# Tuning a minibinder against a DUF4313 protein

The target is a bacterial DUF4313 domain-containing protein.

Target sequence: MEEQKTLGYDWEFGHEELMLEVGAYTYGDRLYIGLCHMEEGRKESFADLTINLPYSPAEQNEAYIDTFAEKSKLNFIRKHKLGKVLPETGYSGYARYRKVAFDLDRLASFDQKGVEKYRKLHEPPKENKQKKRNRGEVR

Starting minibinder: MTEEERREAKKRYVIAKIYETMARAPDAPEFEEIRRLVEERGDVLSARELILLLSKAILILNALVGGDTAVRPQ

A model of the two together, with the target as the first chain:
Amino acid sequence: MEEQKTLGYDWEFGHEELMLEVGAYTYGDRLYIGLCHMEEGRKESFADLTINLPYSPAEQNEAYIDTFAEKSKLNFIRKHKLGKVLPETGYSGYARYRKVAFDLDRLASFDQKGVEKYRKLHEPPKENKQKKRNRGEVR
Amino acid sequence: MTEEERREAKKRYVIAKIYETMARAPDAPEFEEIRRLVEERGDVLSARELILLLSKAILILNALVGGDTAVRPQ
């Protein structure tokens, strides 16, 4: 099991060392990113980086950003080069949500298993192992 | 404003945000522990403890009533 790296997170109440948790929301299999910390020796959720807006468009590497402490979350994304903040916004009622195109390879540096599962979830079901190469070639 | 008055105003602000968050799903039993802690010990909890309770309330609310927040198990 890989040892999970932490990333520094600065918000109005101080500094945290957080681990990324990459996964998928069940509705639409959209990209989920959570932030975890160690609380008294146990790994516990600290916050969600993303929020699922099922009626707003998102590609597989894109997600909308939760509005609680939004400035800090956007700065965190930029500081650690997790993705690019896009010009598009999403909506839920009057709330506006910024959208980020995440770098999945970069995210894998912090949660390899989560990103690996996320990518497999979005692969078409292909049982044909093209890696056997030499297809059409005889012995 | 004094530093103590500023700290107490911050604590009251965070407590108000906890209640606003929980009011978004007022029937949810998931908020009972947080509600009890704030009602019984809000005056003695530190600002950090209250902020962590707010973070937990937001996580709970996101799981209950936001867009689909259910996440596939890893």

None of these binders has been made or tested; all structures and binding effects are predictions.

## 1. p.Ile51His + p.Leu54Arg

This pair is predicted to hurt binding badly relative to the starting design, our first baseline. In the binder's third helix, Ile51 rests against target Trp11 and Phe13, while Leu54 has no consistent partner. The candidate cannot be placed reliably on the target. Polar side chains may suit this aromatic patch poorly, though their separate effects are unknown.

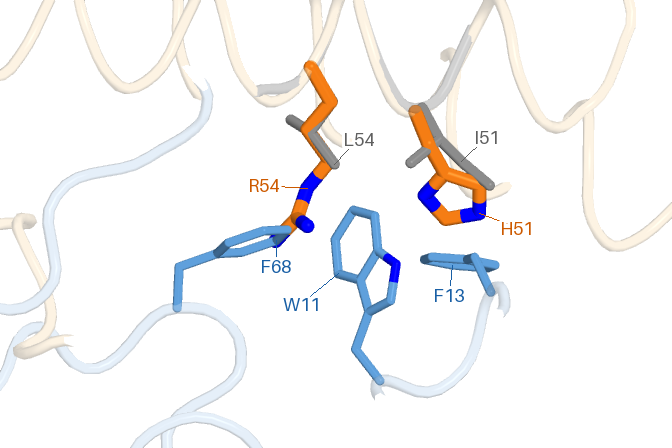
p.Ile51His + p.Leu54Arg overlaid on the baseline pose, with old side chains gray, new ones orange, and target Trp11, Phe13 and Phe68 blue. Dashes in these pictures mark polar contacts in a single prediction; the text goes by what most predictions agree on, which may be fewer bonds.

## 2. p.Asp68Pro

If the binder acquires p.Asp68Pro, the complex is expected to be less stable. Asp68, in the binder's tail loop, touches target Tyr27 and hydrogen-bonds through its backbone to target Asn52. Proline restricts the backbone and lacks an amide hydrogen, which could explain why no clear binding mode emerges.

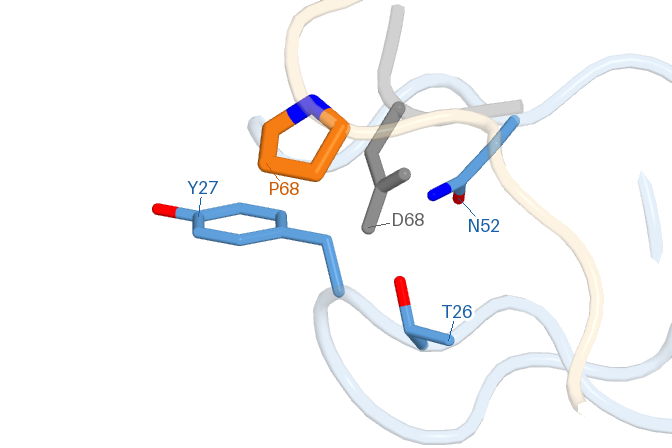
p.Asp68Pro beside target Thr26, Tyr27 and Asn52.

## 3. p.Ser55Tyr + p.Leu59Val

In silico, this candidate's affinity falls far below the baseline. On the binder's third helix, Ser55 grazes target Trp11 and Phe46, and Leu59 lies against target Ser45 and Ala47. The new placement is uncertain, but tyrosine may crowd the interface, and valine is shorter and less comfortable in helices than leucine.

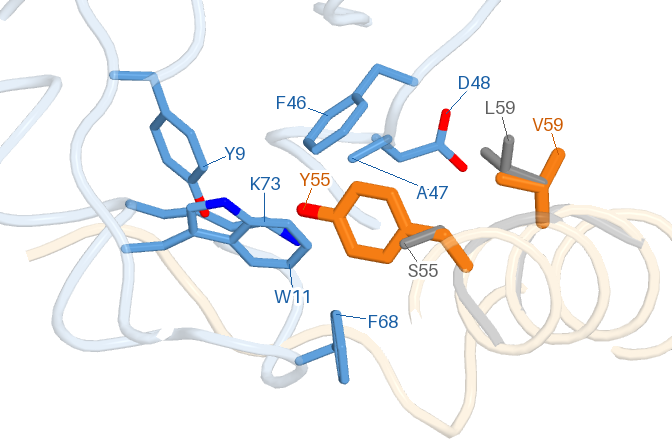
p.Ser55Tyr + p.Leu59Val overlaid on the baseline pose near target Trp11, Phe46 and Ala47.

## 4. p.Ile51Met

With p.Ile51Met, predicted binding deteriorates, and the binder's position becomes unclear. Methionine is still hydrophobic, so target Trp11 and Phe13 seem to prefer isoleucine's compact, branched shape to a long, flexible chain.

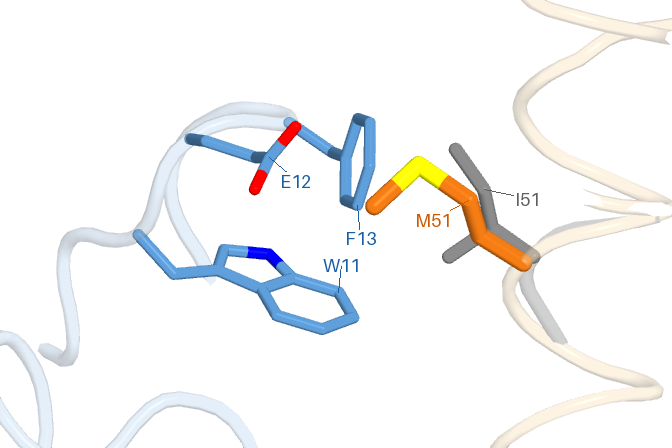
p.Ile51Met overlaid on the baseline pose near target Trp11, Glu12 and Phe13.

## 5. p.Ile51Gln

Modelled alone, p.Ile51Gln hurts binding severely and yields no dependable complex. Glutamine is about as long as methionine but polar. Its larger penalty suggests a cost for burying an amide against target Trp11 and Phe13.

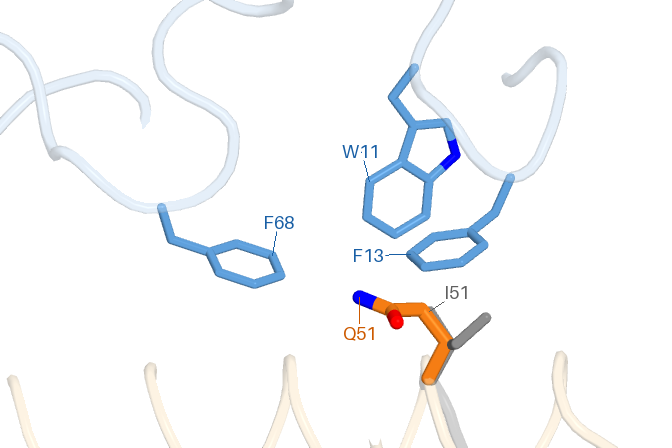
p.Ile51Gln overlaid on the baseline pose near target Trp11, Phe13 and Phe68.

## 6. p.Leu59Arg

Give the binder p.Leu59Arg, and the predicted complex is less stable. Leucine's fit against target Ser45 and Ala47 gives way to an uncertain arrangement. Those small residues probably offer little to a long, charged side chain. The starting design remains the baseline.

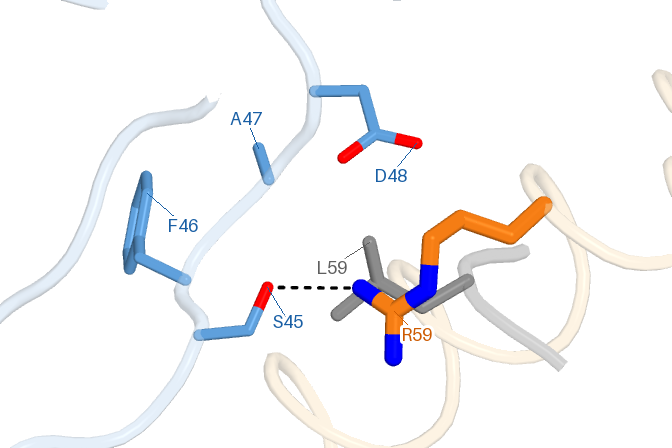
p.Leu59Arg beside target Ser45, Phe46, Ala47 and Asp48.

## 7. p.Ile58Gln + p.Gly66Phe

Computed affinity rises sharply with this pair, which becomes the baseline. Both sit in the binder's third helix. Gln58 keeps isoleucine's contact with target Phe68, while Phe66 reaches target Ile51 and Ser92, where glycine has no lasting contact.

Binder Asn62 now meets target Ile51 too. In the tail, Thr69 takes over from Asp68 against target Tyr27 and Asn52, and binder Ala70 loses its backbone bond to target Thr26. The new aromatic packing is a plausible benefit, but neither substitution is tried alone.

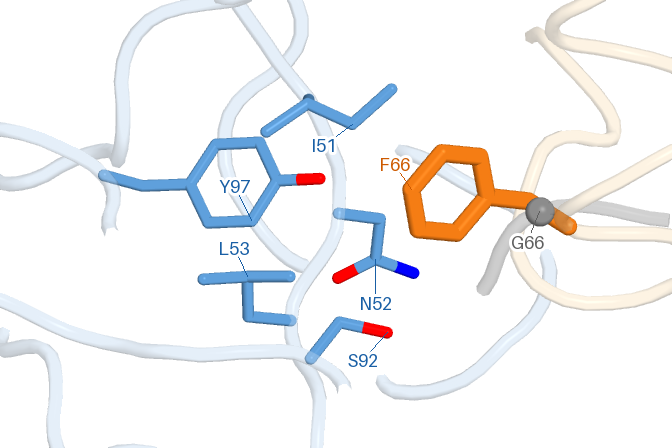
p.Gly66Phe among target Ile51, Ser92 and Tyr97.

## 8. p.Lys56Gln + p.Phe66Val

For this candidate, binding is expected to deteriorate greatly. Binder Lys56, also in the third helix, has no regular partner, whereas Phe66 leans on target Ile51 and Ser92. Valine may be too short to replace the ring, although without a trustworthy structure, and with Lys56 also changed, the cause stays open.

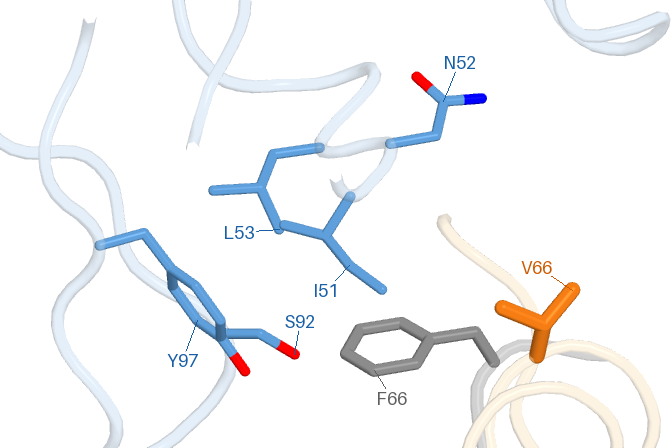
p.Phe66Val overlaid on the baseline pose near target Ile51, Ser92 and Tyr97.

## 9. p.Tyr13His

Evaluated computationally, p.Tyr13His helps binding and joins the baseline. In the binder's first helix, histidine preserves tyrosine's hydrogen bond to target Glu12 and its contact with target Phe13, but no longer presses against Glu12. The smaller ring may fit more easily; the contacts show no obvious gain.

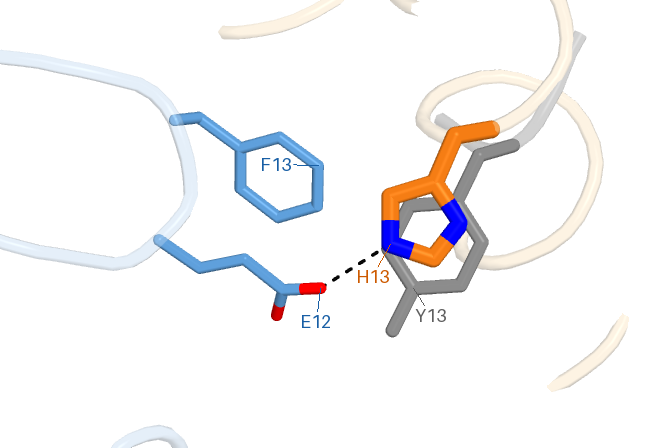
p.Tyr13His beside target Glu12 and Phe13.

## 10. p.Pro73Phe

With p.Pro73Phe in the binder's tail, the complex is predicted to be about as stable as before, so proline stays. The ring keeps target Gly23 but trades Ala24 and Tyr32 for Gly114, Lys117 and Tyr118. Elsewhere, binder Asn62 gains a hydrogen bond to target Asp48, while binder Lys10 and Thr69 lose theirs. Gains and losses may cancel.

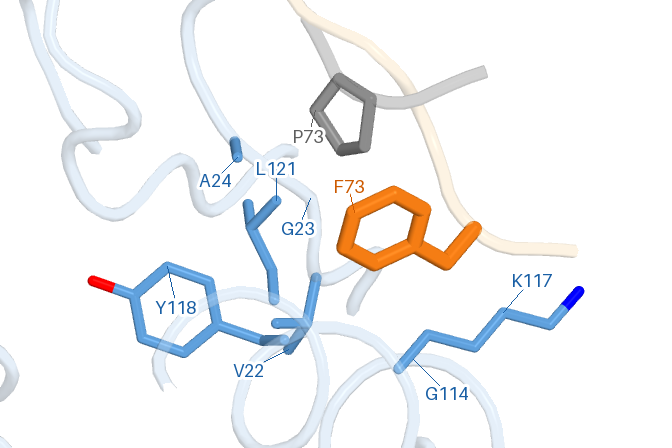
p.Pro73Phe near target Gly23, Lys117 and Tyr118, with the old binder overlaid on the new pose.

## 11. p.Gln58Leu + p.Ala70Tyr

Modelled affinity drops steeply with this pair, and no convincing complex forms. In the baseline, binder Gln58 contacts target Phe68, and tail residue Ala70 only brushes target Tyr25. Leucine resembles the isoleucine originally at position 58, which casts suspicion on the bulky tyrosine without proving it responsible.

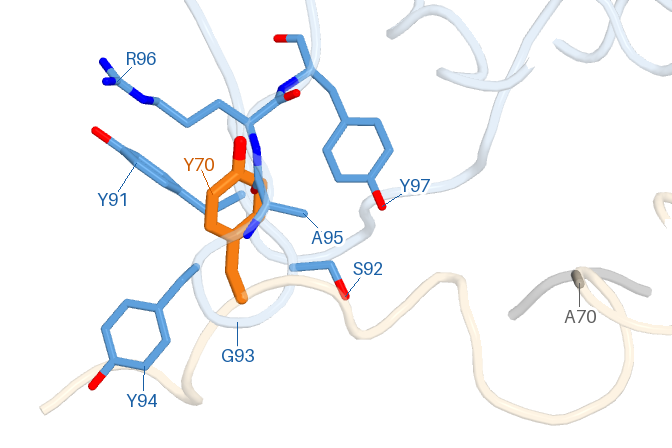
p.Ala70Tyr overlaid on the baseline pose near target Tyr91, Tyr94 and Tyr97.

## 12. p.Val14Leu

For p.Val14Leu, predicted binding improves, and the substitution is carried forward. Both side chains reach target Phe13 from the binder's first helix, but contacts shift along the third. Binder Arg48 gains a salt bridge to target Glu39, binder Ile51 replaces Leu52 against target Phe46, and binder Ser55 hydrogen-bonds to that residue's backbone. The longer leucine may help seat the whole bundle.

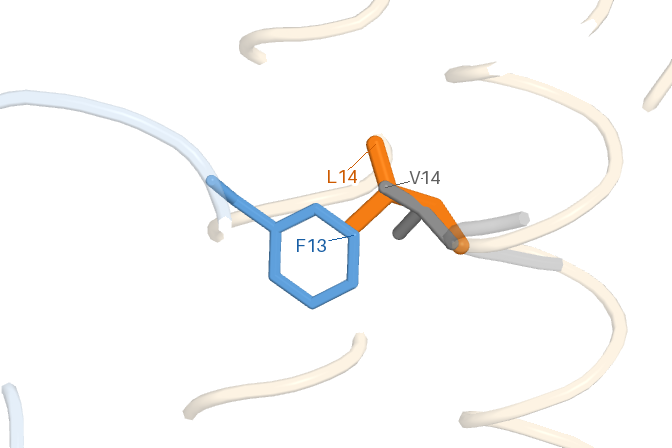
p.Val14Leu beside target Phe13.

## 13. p.Arg48Asp + p.Val71Asn

Together, these substitutions do heavy damage to modelled binding, and the binder sits differently. Arg48, in its third helix, pairs with target Glu16 and Glu39 and hydrogen-bonds to target His37; aspartate holds none of them. In the tail, Asn71 exchanges valine's backbone bonding with target Thr26 for contacts with target Tyr25 and Asn52. Repulsion between aspartate and the glutamates probably contributes.

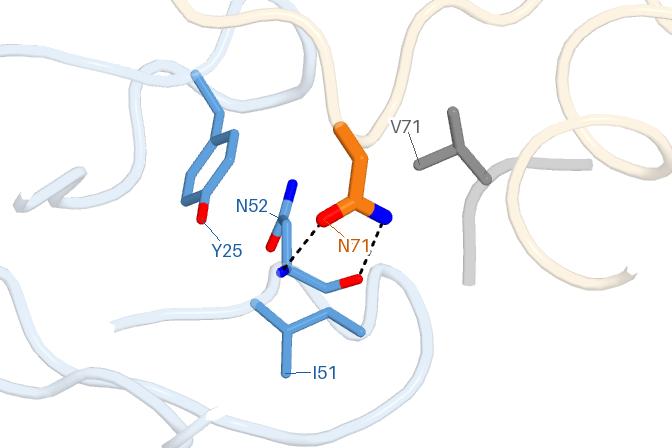
p.Val71Asn near target Tyr25, Ile51 and Asn52, with the old binder overlaid on the new pose.

## 14. p.Arg48Met + p.Asp68His

A binder carrying this pair is expected to form a much less stable complex, with no well-defined geometry. Binder Asp68 now only skims target Thr26 and Tyr27, whereas uncharged methionine cannot reproduce Arg48's salt bridges. Both candidates lacking the arginine fare badly, suggesting its charge matters, though each carries another substitution.

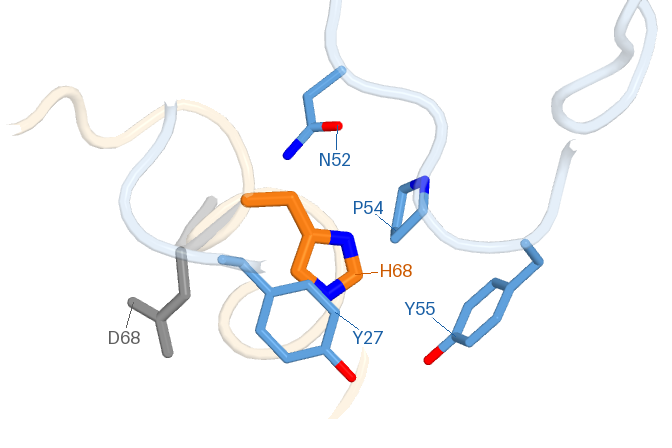
p.Asp68His beside target Tyr27, Asn52, Pro54 and Tyr55.

## 15. p.Val71Tyr

In silico, p.Val71Tyr has affinity on par with the baseline and is not kept. Its backbone pairing moves from target Thr26 to Ala24. The tyrosine lies along target Ala24, Tyr25 and Thr26 and hydrogen-bonds to target Asp29. The binder's tail seems to have comparably good ways of following this stretch.

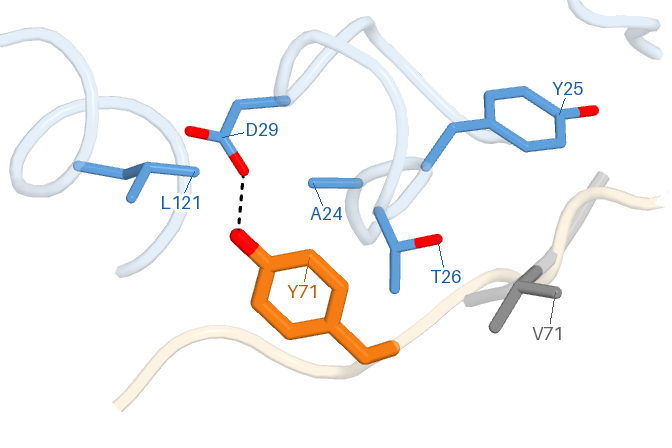
p.Val71Tyr near target Ala24, Thr26 and Asp29, with the old binder overlaid on the new pose.

## 16. p.Leu52Gly

With p.Leu52Gly, predicted binding deteriorates dramatically. Leucine's contact with target Glu39 disappears, binder Ile51 leaves target Phe46, and binder Arg72 releases target Tyr32. Glycine removes packing surface and tends to loosen helices, which may explain losses beyond its own position in the third helix.

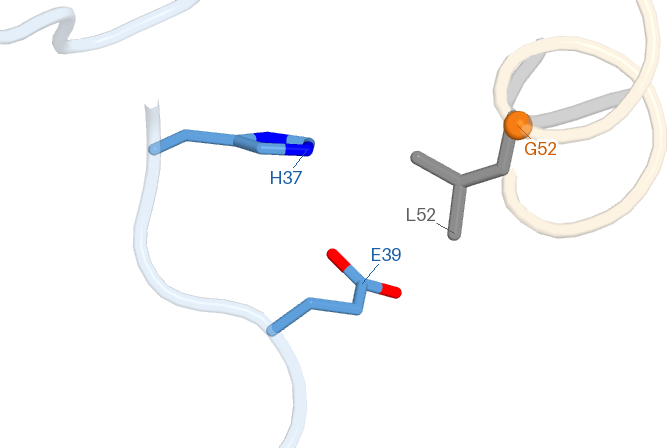
p.Leu52Gly beside target His37 and Glu39.

## 17. p.Ser55Asn

In the model, p.Ser55Asn neither helps nor hurts binding appreciably, so serine stays. Asparagine likewise touches target Phe46 and hydrogen-bonds to its backbone. Nearby, binder Leu52 gains contact with target Phe46, while binder Leu54 and Leu59 lose target Trp11 and Ser45, respectively. Either small polar side chain appears adequate.

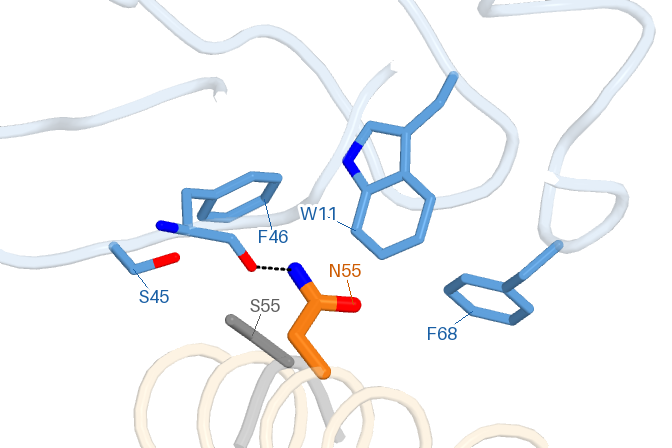
p.Ser55Asn among target Trp11, Ser45, Phe46 and Phe68.

## 18. p.Leu52Lys + p.Asn62Phe

Should the third helix acquire this pair, the complex is predicted to be far less stable. Binder Lys52 swaps packing against target Glu39 for a salt bridge to target Glu44. Binder Phe62 still touches target Ile51 but forfeits asparagine's hydrogen bond to target Asp66. Binder Arg48, Ile51 and Phe66 also lose target His37, Phe46 and Tyr97, respectively. The new salt bridge apparently cannot compensate.

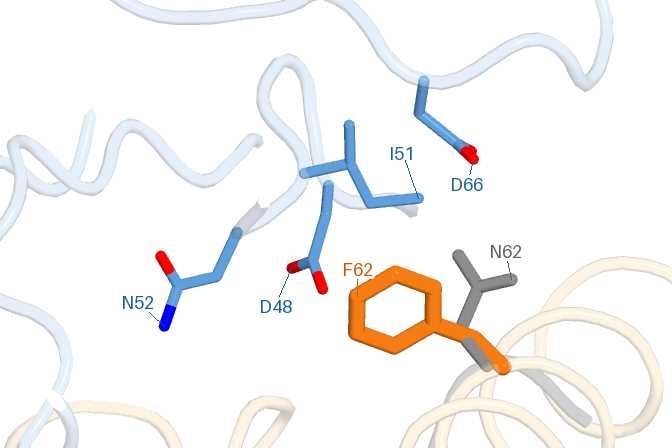
p.Asn62Phe beside target Asp48, Ile51, Asn52 and Asp66.

## What this target wants

The best design is candidate 12, carrying p.Tyr13His + p.Val14Leu + p.Ile58Gln + p.Gly66Phe. It has a confidently modelled interface and is predicted to bind far better than the start.

Final sequence: MTEEERREAKKRHLIAKIYETMARAPDAPEFEEIRRLVEERGDVLSARELILLLSKAQLILNALVFGDTAVRPQ

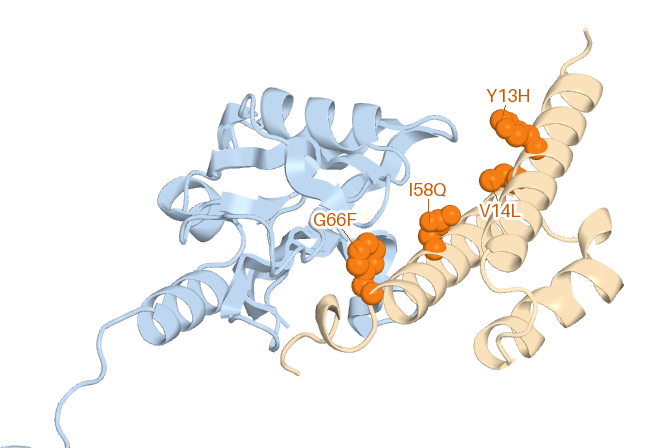
The final complex, with the target pale blue, the binder pale orange, and side chains that differ from the start as orange spheres.

The predictions favor hydrophobic cover for the target's aromatic patch of Trp11, Phe13, Phe46 and Phe68, supplied by binder Leu14, Ile51 and Leu54. The evidence is clearest at position 51, where isoleucine beats both methionine and glutamine. Binder Leu52 and Leu59 extend the packing, and Phe66, favored together with Gln58, reaches target Ile51 and Tyr97.

Around that core, they favor well-matched polar groups on the binder: positive Arg48 facing target Glu16 and Glu39, His13 bonding to target Glu12, serine or asparagine at 55 for the backbone of target Phe46, and Asn62 bonding to target Asp66. The case for Arg48 and Asn62 rests on contacts and paired substitutions.

The predictions argue against a polar residue at binder position 51, glycine at 52, arginine at 59 and, in the starting design, proline at 68. Aromatic rings at tail positions 71 or 73 are tolerated, but their new contacts bring no expected gain in affinity.